# Editing a minibinder against an Xcc1710-like domain-containing protein

The target is an Xcc1710-like domain-containing protein from Pseudomonadota.

Target sequence: MKLQPDKSDVQSISGHGPGWVGVGSEKITKSVILSSRGERIDWPSRTFEDLNADHFARLAEVDAEVVIFGSGSRIRFPQAAWLRPLIARRIGIETMDTAAACRTYNILAHEGRNVAVALLIEQPA

Starting binder: SALERLRRIGRQLVEQARVRKEANGEDDEDDDGRPTAAQFKDFFREHFANSYVLREMGVSFEAALEFLNREFFQ

Backbone model:
Amino acid sequence: MKLQPDKSDVQSISGHGPGWVGVGSEKITKSVILSSRGERIDWPSRTFEDLNADHFARLAEVDAEVVIFGSGSRIRFPQAAWLRPLIARRIGIETMDTAAACRTYNILAHEGRNVAVALLIEQPA
Amino acid sequence: SALERLRRIGRQLVEQARVRKEANGEDDEDDDGRPTAAQFKDFFREHFANSYVLREMGVSFEAALEFLNREFFQ
């Protein structure tokens, strides 16, 4: 759409594939939180099974009004109890696979939304 | 399918609404901890983030709310 601005300097995802996500010219191979406000935060988890309440409590501390959670190669939902800190701060969270999360984050960030994405990046077997 | 995906999302949202109800101290002495249909509708409306999944699926907010209300609160 030629009327839509796409010249934002907002942090965006330049590419993705199995085991990696790109930001600018950098290839990130470890799970990470990215925000439209420019934050980049290590999010140590190698598999979905590594995730726990502390991971999601960390997300509630990011400066964002909405969080996109990329759960890896397929959609997998966190336990609702883990989301209490986000709910308490009225931070919305949407769960999808990591590839969809990358695309959704870019859309929201370029629309000027205050958004963060938590990307579970699992290495191919 | 799109409906199966919406149902899974709805189930998660019902549980999140339950967590909010508990966190807000909203006392309903005769409930079993489940959110009411009204509490769910308020929660669903407030959390516009879920609308991006609806956008991807091509489902309007009203259609999704009607489906989920029927699915979980009928």
């Amino acid at each position: 759409m030629k009327l839509q601005p796409d010249k934002s300097d907002v942090q965006s995802i330049s590419g993705h594939g199995p085991g990696w996500v790109g930001v600018g010219s950098e290839k990130i191979t470890k799970s990470v939180i990215l925000s439209s406000r420019g934050e980049r935060i290590d999010w140590p988890s190698r598999t979905f099974e590594d995730l726990n309440a502390d991971h999601f409590a960390r997300l509630a501390e990011v400066d964002a009004e909405v969080v996109i959670f990329g759960s890896g190669s397929r959609i997998r939902f966190p336990q609702a109890a883990w989301l209490r800190p986000l709910i308490a701060r009225r931070i919305g969270i949407e769960t999808m696979d990591t590839a969809a999360a990358c695309r959704t984050y870019n859309i929201l960030a370029h629309e000027g939304r205050n958004v963060a994405v938590a990307l579970l990046i699992e290495q191919p077997a | 399918s799109a409906l199966e995906r919406l149902r899974r999302i709805g189930r998660q949202l019902v549980e999140q609404a339950r967590v909010r109800k508990e966190a807000n101290g909203e006392d309903d002495e005769d409930d079993d901890g489940r959110p009411t249909a009204a509490q769910f509708k308020d929660f669903f409306r407030e959390h516009f983030a879920n609308s991006y999944v609806l956008r991807e699926m091509g489902v309007s907010f009203e259609a999704a709310l009607e489906f989920l209300n029927r699915e979980f609160f009928q």

Every structure and outcome here reflects a prediction model's view of the interface, not a laboratory measurement.

## Q16Y/A49R

The binder's Gln16, in helix 1, rests against target Leu83 and Ile87, while Ala49, in helix 2, has no lasting partner. What does Q16Y/A49R do to binding?

Predicted binding becomes far weaker, so the starting design remains the current lead. Tyr16 trades Ile87 for target Ala80, and Arg49 finds no partner. The ring may fit poorly, but this step cannot separate the edits.

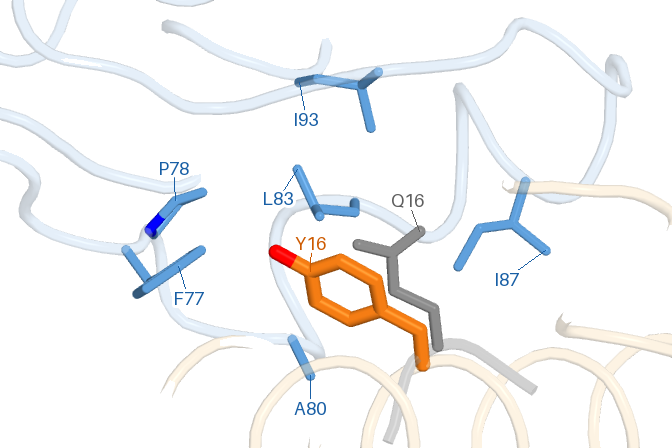
Q16Y beside target Ala80, Leu83 and Ile87, with the old side chain gray, the new one orange and target residues blue. Here and below, any dashes link polar atoms that lie close in one sampled model; the text follows the consensus of the predictions, so the two can differ.

## E46K/N50Y

In binder helix 2, Glu46 forms a salt bridge with target Arg90, and Asn50 makes no regular contact. Is E46K/N50Y predicted to be the better binder?

No, far worse, and the model cannot place it reliably. Lys46 would bring a positive charge toward Arg90, so repulsion is plausible, though Tyr50 may contribute.

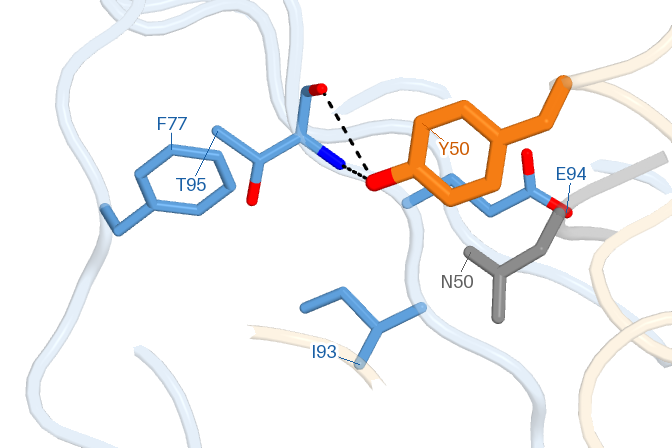
N50Y with target Phe77, Ile93, Glu94 and Thr95.

## A23G/E46D

Binder Ala23, in helix 1, grazes target Arg84, while Glu46 pairs with target Arg90. Would A23G/E46D be a stronger or a weaker candidate?

Much weaker, the prediction suggests. The binder sits differently, with Asp46 against target Ala80 and Gly23 unengaged. Aspartate may be too short for the bridge, and glycine may loosen the helix.

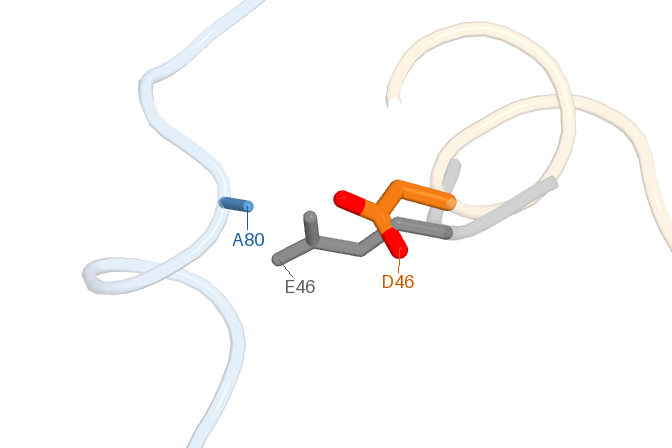
E46D near target Ala80, with the old binder overlaid on the new pose.

## R20L/E46Q

Binder Arg20, in helix 1, lies against target Ile87 and near the like charge of Arg90, Glu46's partner. Does R20L/E46Q favour binding or disfavour it?

It strongly disfavours predicted binding, leaving no trustworthy pose. Any relief from repulsion may be outweighed by neutralizing Glu46.

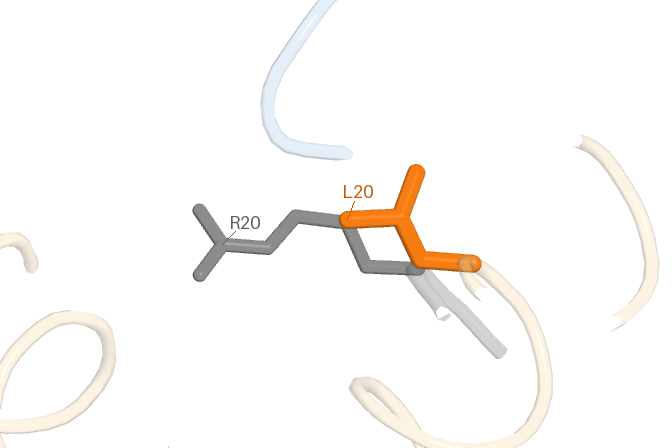
R20L, with the old binder overlaid on the new pose and no target residue near enough to draw.

## Q12V

Binder Gln12, in helix 1, leans on Phe77 in a target loop. If we introduce Q12V, does binding go down?

Yes, predicted binding drops sharply, and the placement becomes uncertain. Valine is shorter and branches near the backbone, so it may reach Phe77 poorly or unsettle the helix.

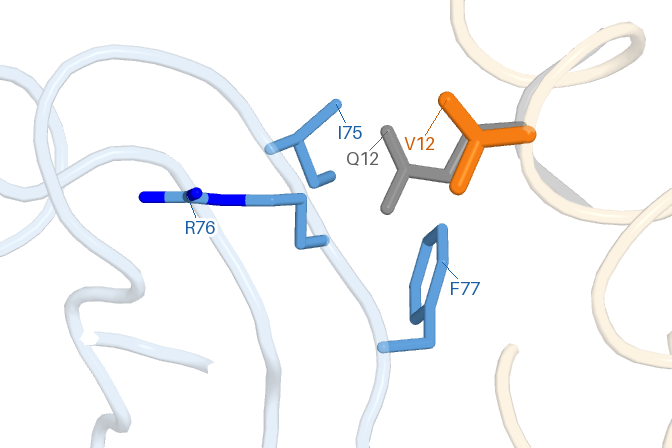
Q12V with target Ile75, Arg76 and Phe77, the old binder overlaid on the new pose.

## E15D/F48H

Binder Glu15, in helix 1, brushes target Ala80, and Phe48, in helix 2, brushes target Glu94. Does E15D/F48H retain less affinity than the current lead?

No, it is predicted to hold more, and becomes the current lead. Asp15 still skims Ala80, His48 skims target Ile93 and Glu94, and binder Phe43 now settles against target Ile87. That added packing may help, though neither edit can be credited alone.

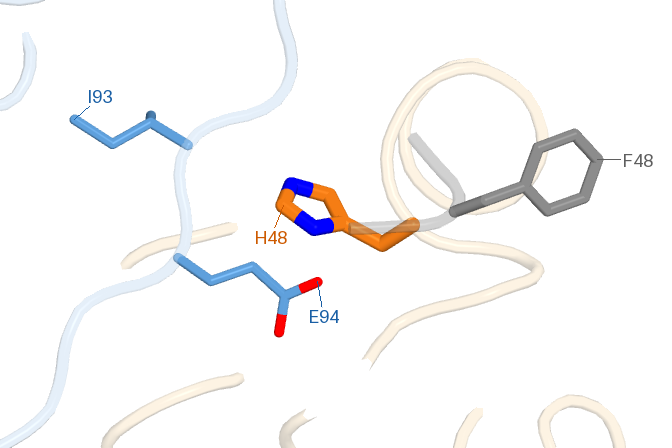
F48H beside target Ile93 and Glu94.

## F43K/E56R

Binder Phe43, in helix 2, meets target Ile87, while Glu56, in helix 3, has no consistent partner. What consequence does F43K/E56R have?

Modelled binding becomes far weaker, with no dependable pose. Replacing an aromatic ring with a charge probably spoils hydrophobic packing, although Arg56 could also matter.

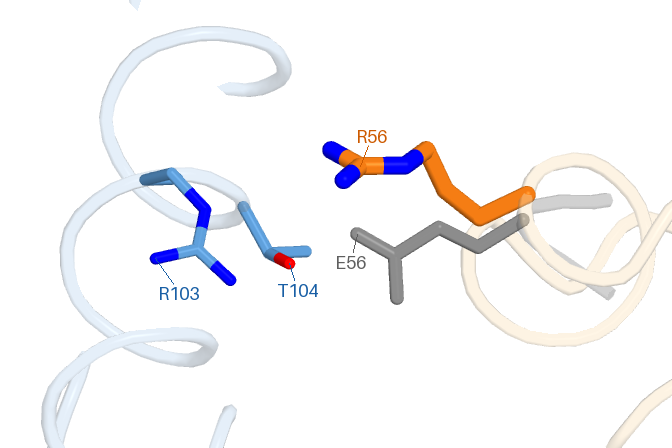
E56R with target Arg103 and Thr104.

## Q16Y

This step changes only binder Gln16, which contacts target Leu83 and Ile87. Is Q16Y alone predicted to bind better?

No, far worse, and the binder's position is unresolved. Tyrosine is enough to do the damage here, perhaps because its rigid ring crowds the site.

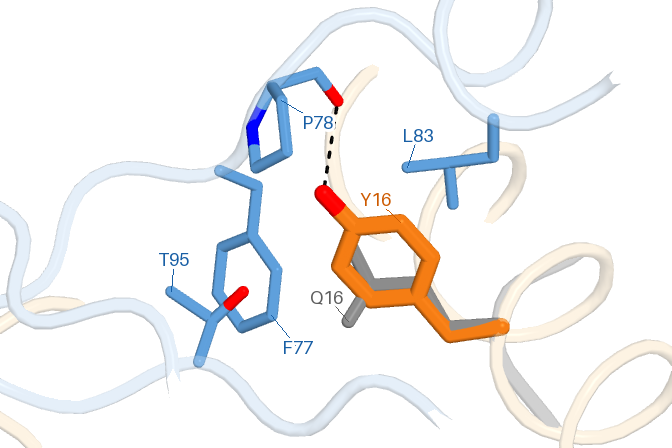
Q16Y with target Phe77, Pro78 and Leu83, the old binder overlaid on the new pose.

## R55E

Binder Arg55, in helix 3, makes a salt bridge to target Glu111. Would R55E make a stronger or a weaker candidate?

Far weaker, by prediction. Glu55 keeps no stable contact, probably because an attractive pair has become two repelling acids.

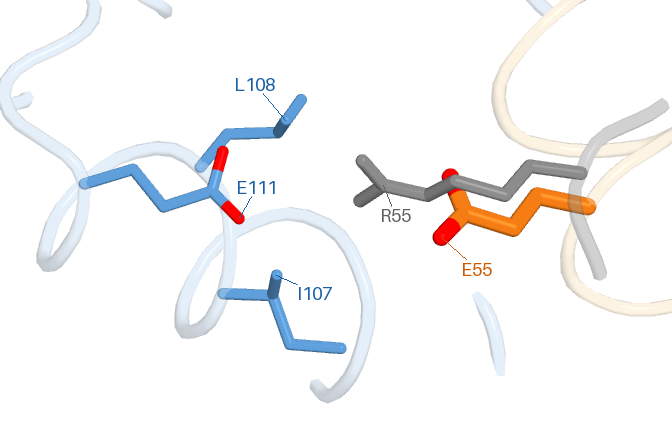
R55E with target Ile107, Leu108 and Glu111.

## Q16Y/E22K

Along binder helix 1, Gln16 touches target Leu83 and Ile87, and Glu22 pairs with target Arg84. Does Q16Y/E22K favour binding or disfavour it?

It heavily disfavours computed binding, and no convincing pose emerges. Q16Y already does this alone, so we cannot read the effect of reversing Glu22's charge.

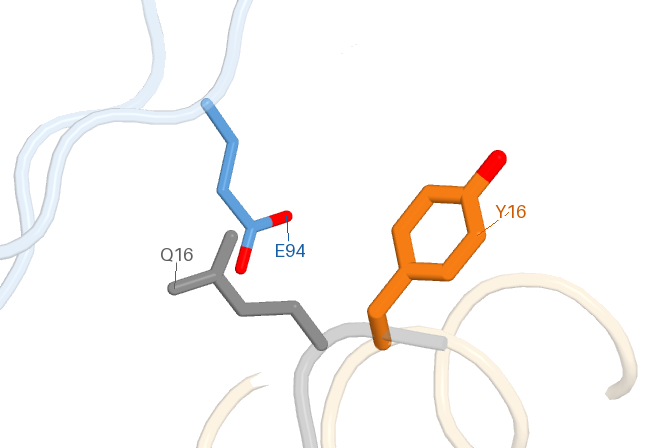
Q16Y with target Glu94, the old binder overlaid on the new pose.

## A23L

In the current lead, Ala23 makes no persistent contact with the target. So if we introduce A23L, does binding go down?

No, predicted binding goes up, and the edit is kept. Leu23 reaches target Arg84, Ile87 and Ala88, while binder Arg20 gains a hydrogen bond to Ile87's backbone. Leucine suits a helix and seems to cover nonpolar surface beyond alanine's reach.

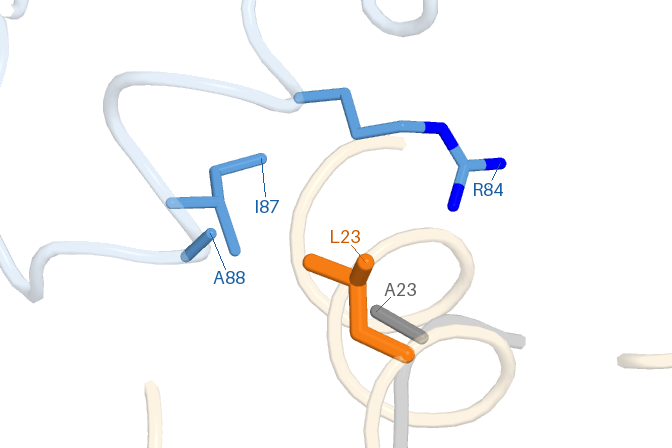
A23L beside target Arg84, Ile87 and Ala88.

## D27V/N50K

Neither Asp27, in a binder loop, nor Asn50, in helix 2, regularly touches the target. Does D27V/N50K retain less affinity than the current lead?

No, it is expected to hold more, and both edits carry forward. Lys50 hydrogen-bonds to the backbone of target Arg90 and, through its own backbone, to target Arg113. Binder His47 loses its packing against Arg90, and Val27 stays unengaged. The new bonds are a plausible cause, but N50K is not tested alone.

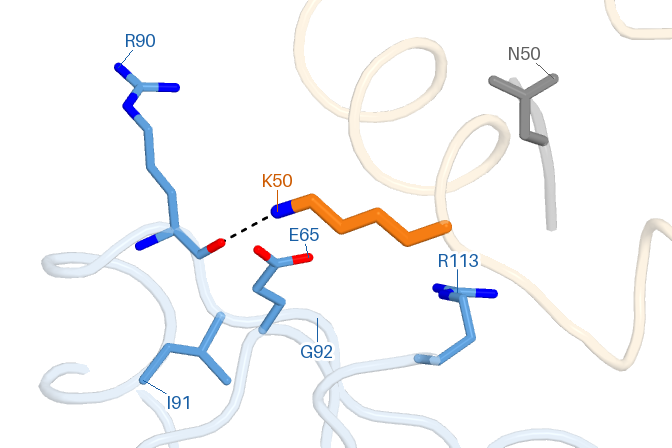
N50K with target Glu65, Arg90 and Arg113, the old binder overlaid on the new pose.

## E22W/V53W

Binder Glu22 bridges to target Arg84. Val53, in helix 3, lies against target Glu94 and hydrogen-bonds to it through the binder backbone. What does E22W/V53W do to binding?

Predicted binding becomes weaker. Trp53 preserves valine's contacts, but Trp22 has no firm partner. Losing the salt bridge may outweigh gains elsewhere, such as binder Ile9 meeting target Phe77.

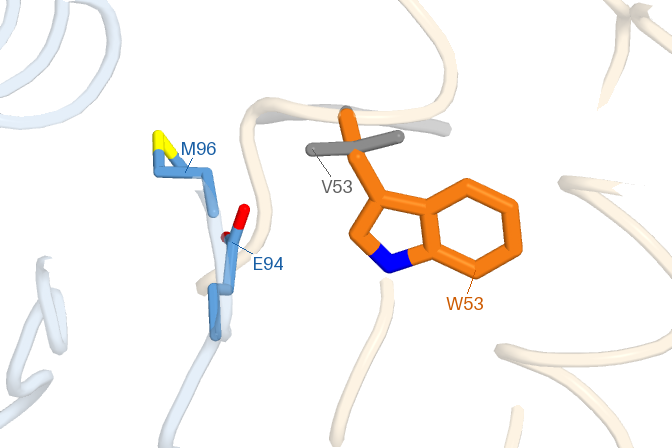
V53W beside target Glu94 and Met96.

## V19M

Binder Val19, in helix 1, nestles among Ala80, Arg84 and Ile87 on a helical stretch of the target. Is V19M predicted to be the better binder?

No, far worse. Met19 keeps the same partners, but binder Asp15 now presses on Ala80, and Glu46 loses its packing against target Arg90. The longer side chain may shift how the binder sits, though the contacts hardly explain so large a loss.

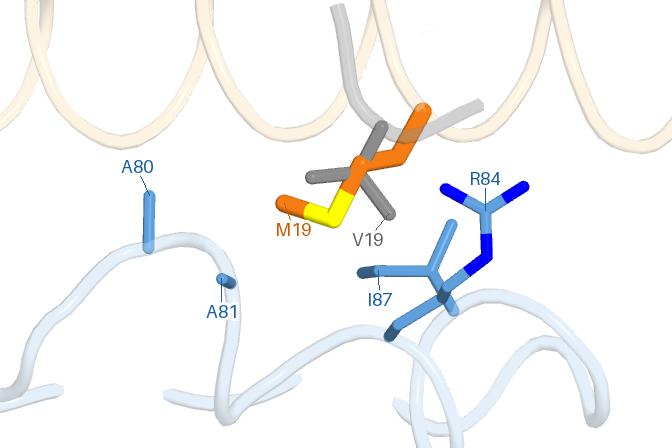
V19M among target Ala80, Ala81, Arg84 and Ile87.

## L23F/R55A

Binder Leu23 covers target Arg84, Ile87 and Ala88. Binder Arg55 pairs with target Glu111, close to the like charge of Arg113. Would L23F/R55A be a stronger or a weaker candidate?

Much weaker, in the model. Phe23 misses Ile87, binder Arg20 loses its hydrogen bond there, and Ala55 cannot form the salt bridge. Either edit could be responsible.

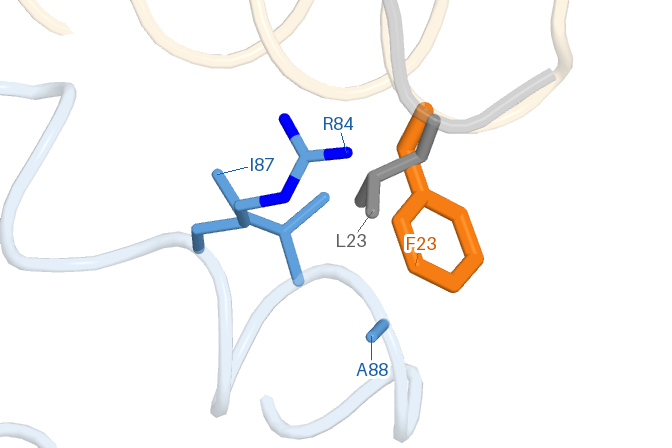
L23F with target Arg84, Ile87 and Ala88.

## Q16L/E46D

Binder Gln16 sits against target Leu83 and Ile87, and Glu46 holds target Arg90. Does Q16L/E46D favour binding or disfavour it?

It strongly disfavours predicted binding. Leu16 keeps its partners and adds target Ala80, but Asp46 lets go of Arg90. As with A23G/E46D, this suggests that the acid's length matters, although neither step isolates it.

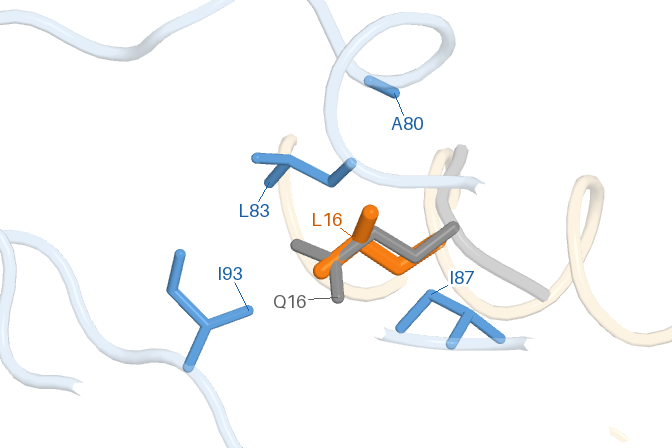
Q16L with target Ala80, Leu83 and Ile87.

## Y52M

Binder Tyr52, in helix 3, lies across target Thr104, Ile107 and Leu108, its backbone hydrogen-bonded to target Glu94. If we introduce Y52M, does binding go down?

Yes, it is predicted to drop. Met52 keeps all those contacts, so they do not explain the result. Perhaps a flat ring covers this patch better than a flexible chain.

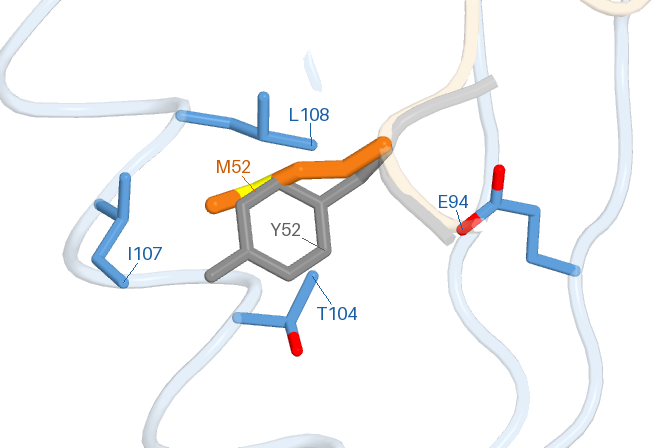
Y52M with target Glu94, Thr104, Ile107 and Leu108.

## D15A/L54F

Binder Asp15 only grazes target Ala80, as Leu54, in helix 3, does target Glu94. Does D15A/L54F retain less affinity than the current lead?

No, predicted affinity is about the same, and the edits are not kept. Both contacts remain marginal, which may explain the tolerance. Binder Arg8 and Gln12 gain hydrogen bonds to the backbones of target Ile75 and Pro78, respectively, without evident net benefit.

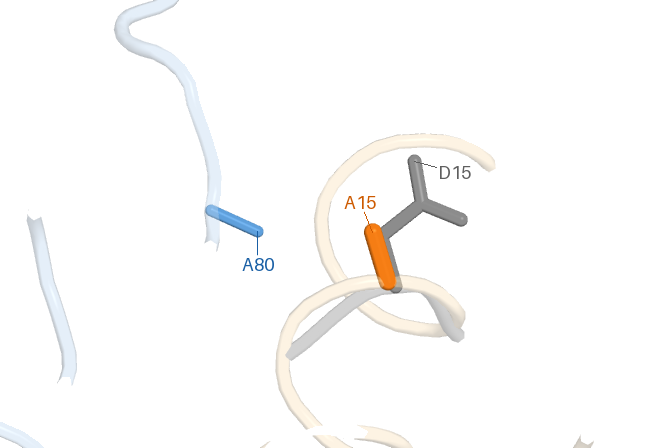
D15A near target Ala80.

## The design carrying E15D/A23L/D27V/F48H/N50K

The best design of the series is predicted to bind far better than the start.

Final sequence: SALERLRRIGRQLVDQARVRKELNGEVDEDDDGRPTAAQFKDFFREHHAKSYVLREMGVSFEAALEFLNREFFQ

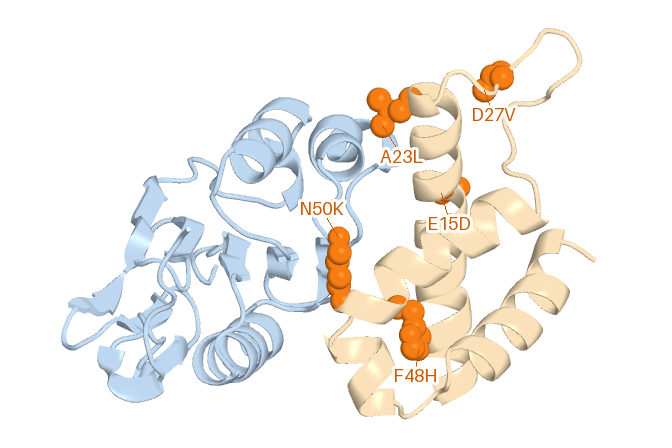
The final complex, with the target pale blue, the binder pale orange and side chains that differ from the start as orange spheres.

## What does this target want from a binder?

On binder helix 1, the predictions favour side chains of closely matched size: Gln12 on target Phe77, Gln16 on Leu83 and Ile87, and Val19 and Leu23 around Arg84 and Ile87. On helix 3, they prefer aromatic Tyr52 over the target's Thr104, Ile107 and Leu108, with the backbone of binder residues 52 and 53 bonded to target Glu94.

They also favour complementary charges: binder Arg55 with target Glu111 and, on the evidence of paired edits, binder Glu46 with target Arg90 and binder Glu22 with target Arg84. Paired edits likewise support keeping the binder's hydrophobic Phe43 and hydrogen-bonding Lys50.

The predictions argue directly against Q12V, Q16Y, V19M, Y52M and R55E, and less directly against shortening, neutralizing or reversing the acid at position 46.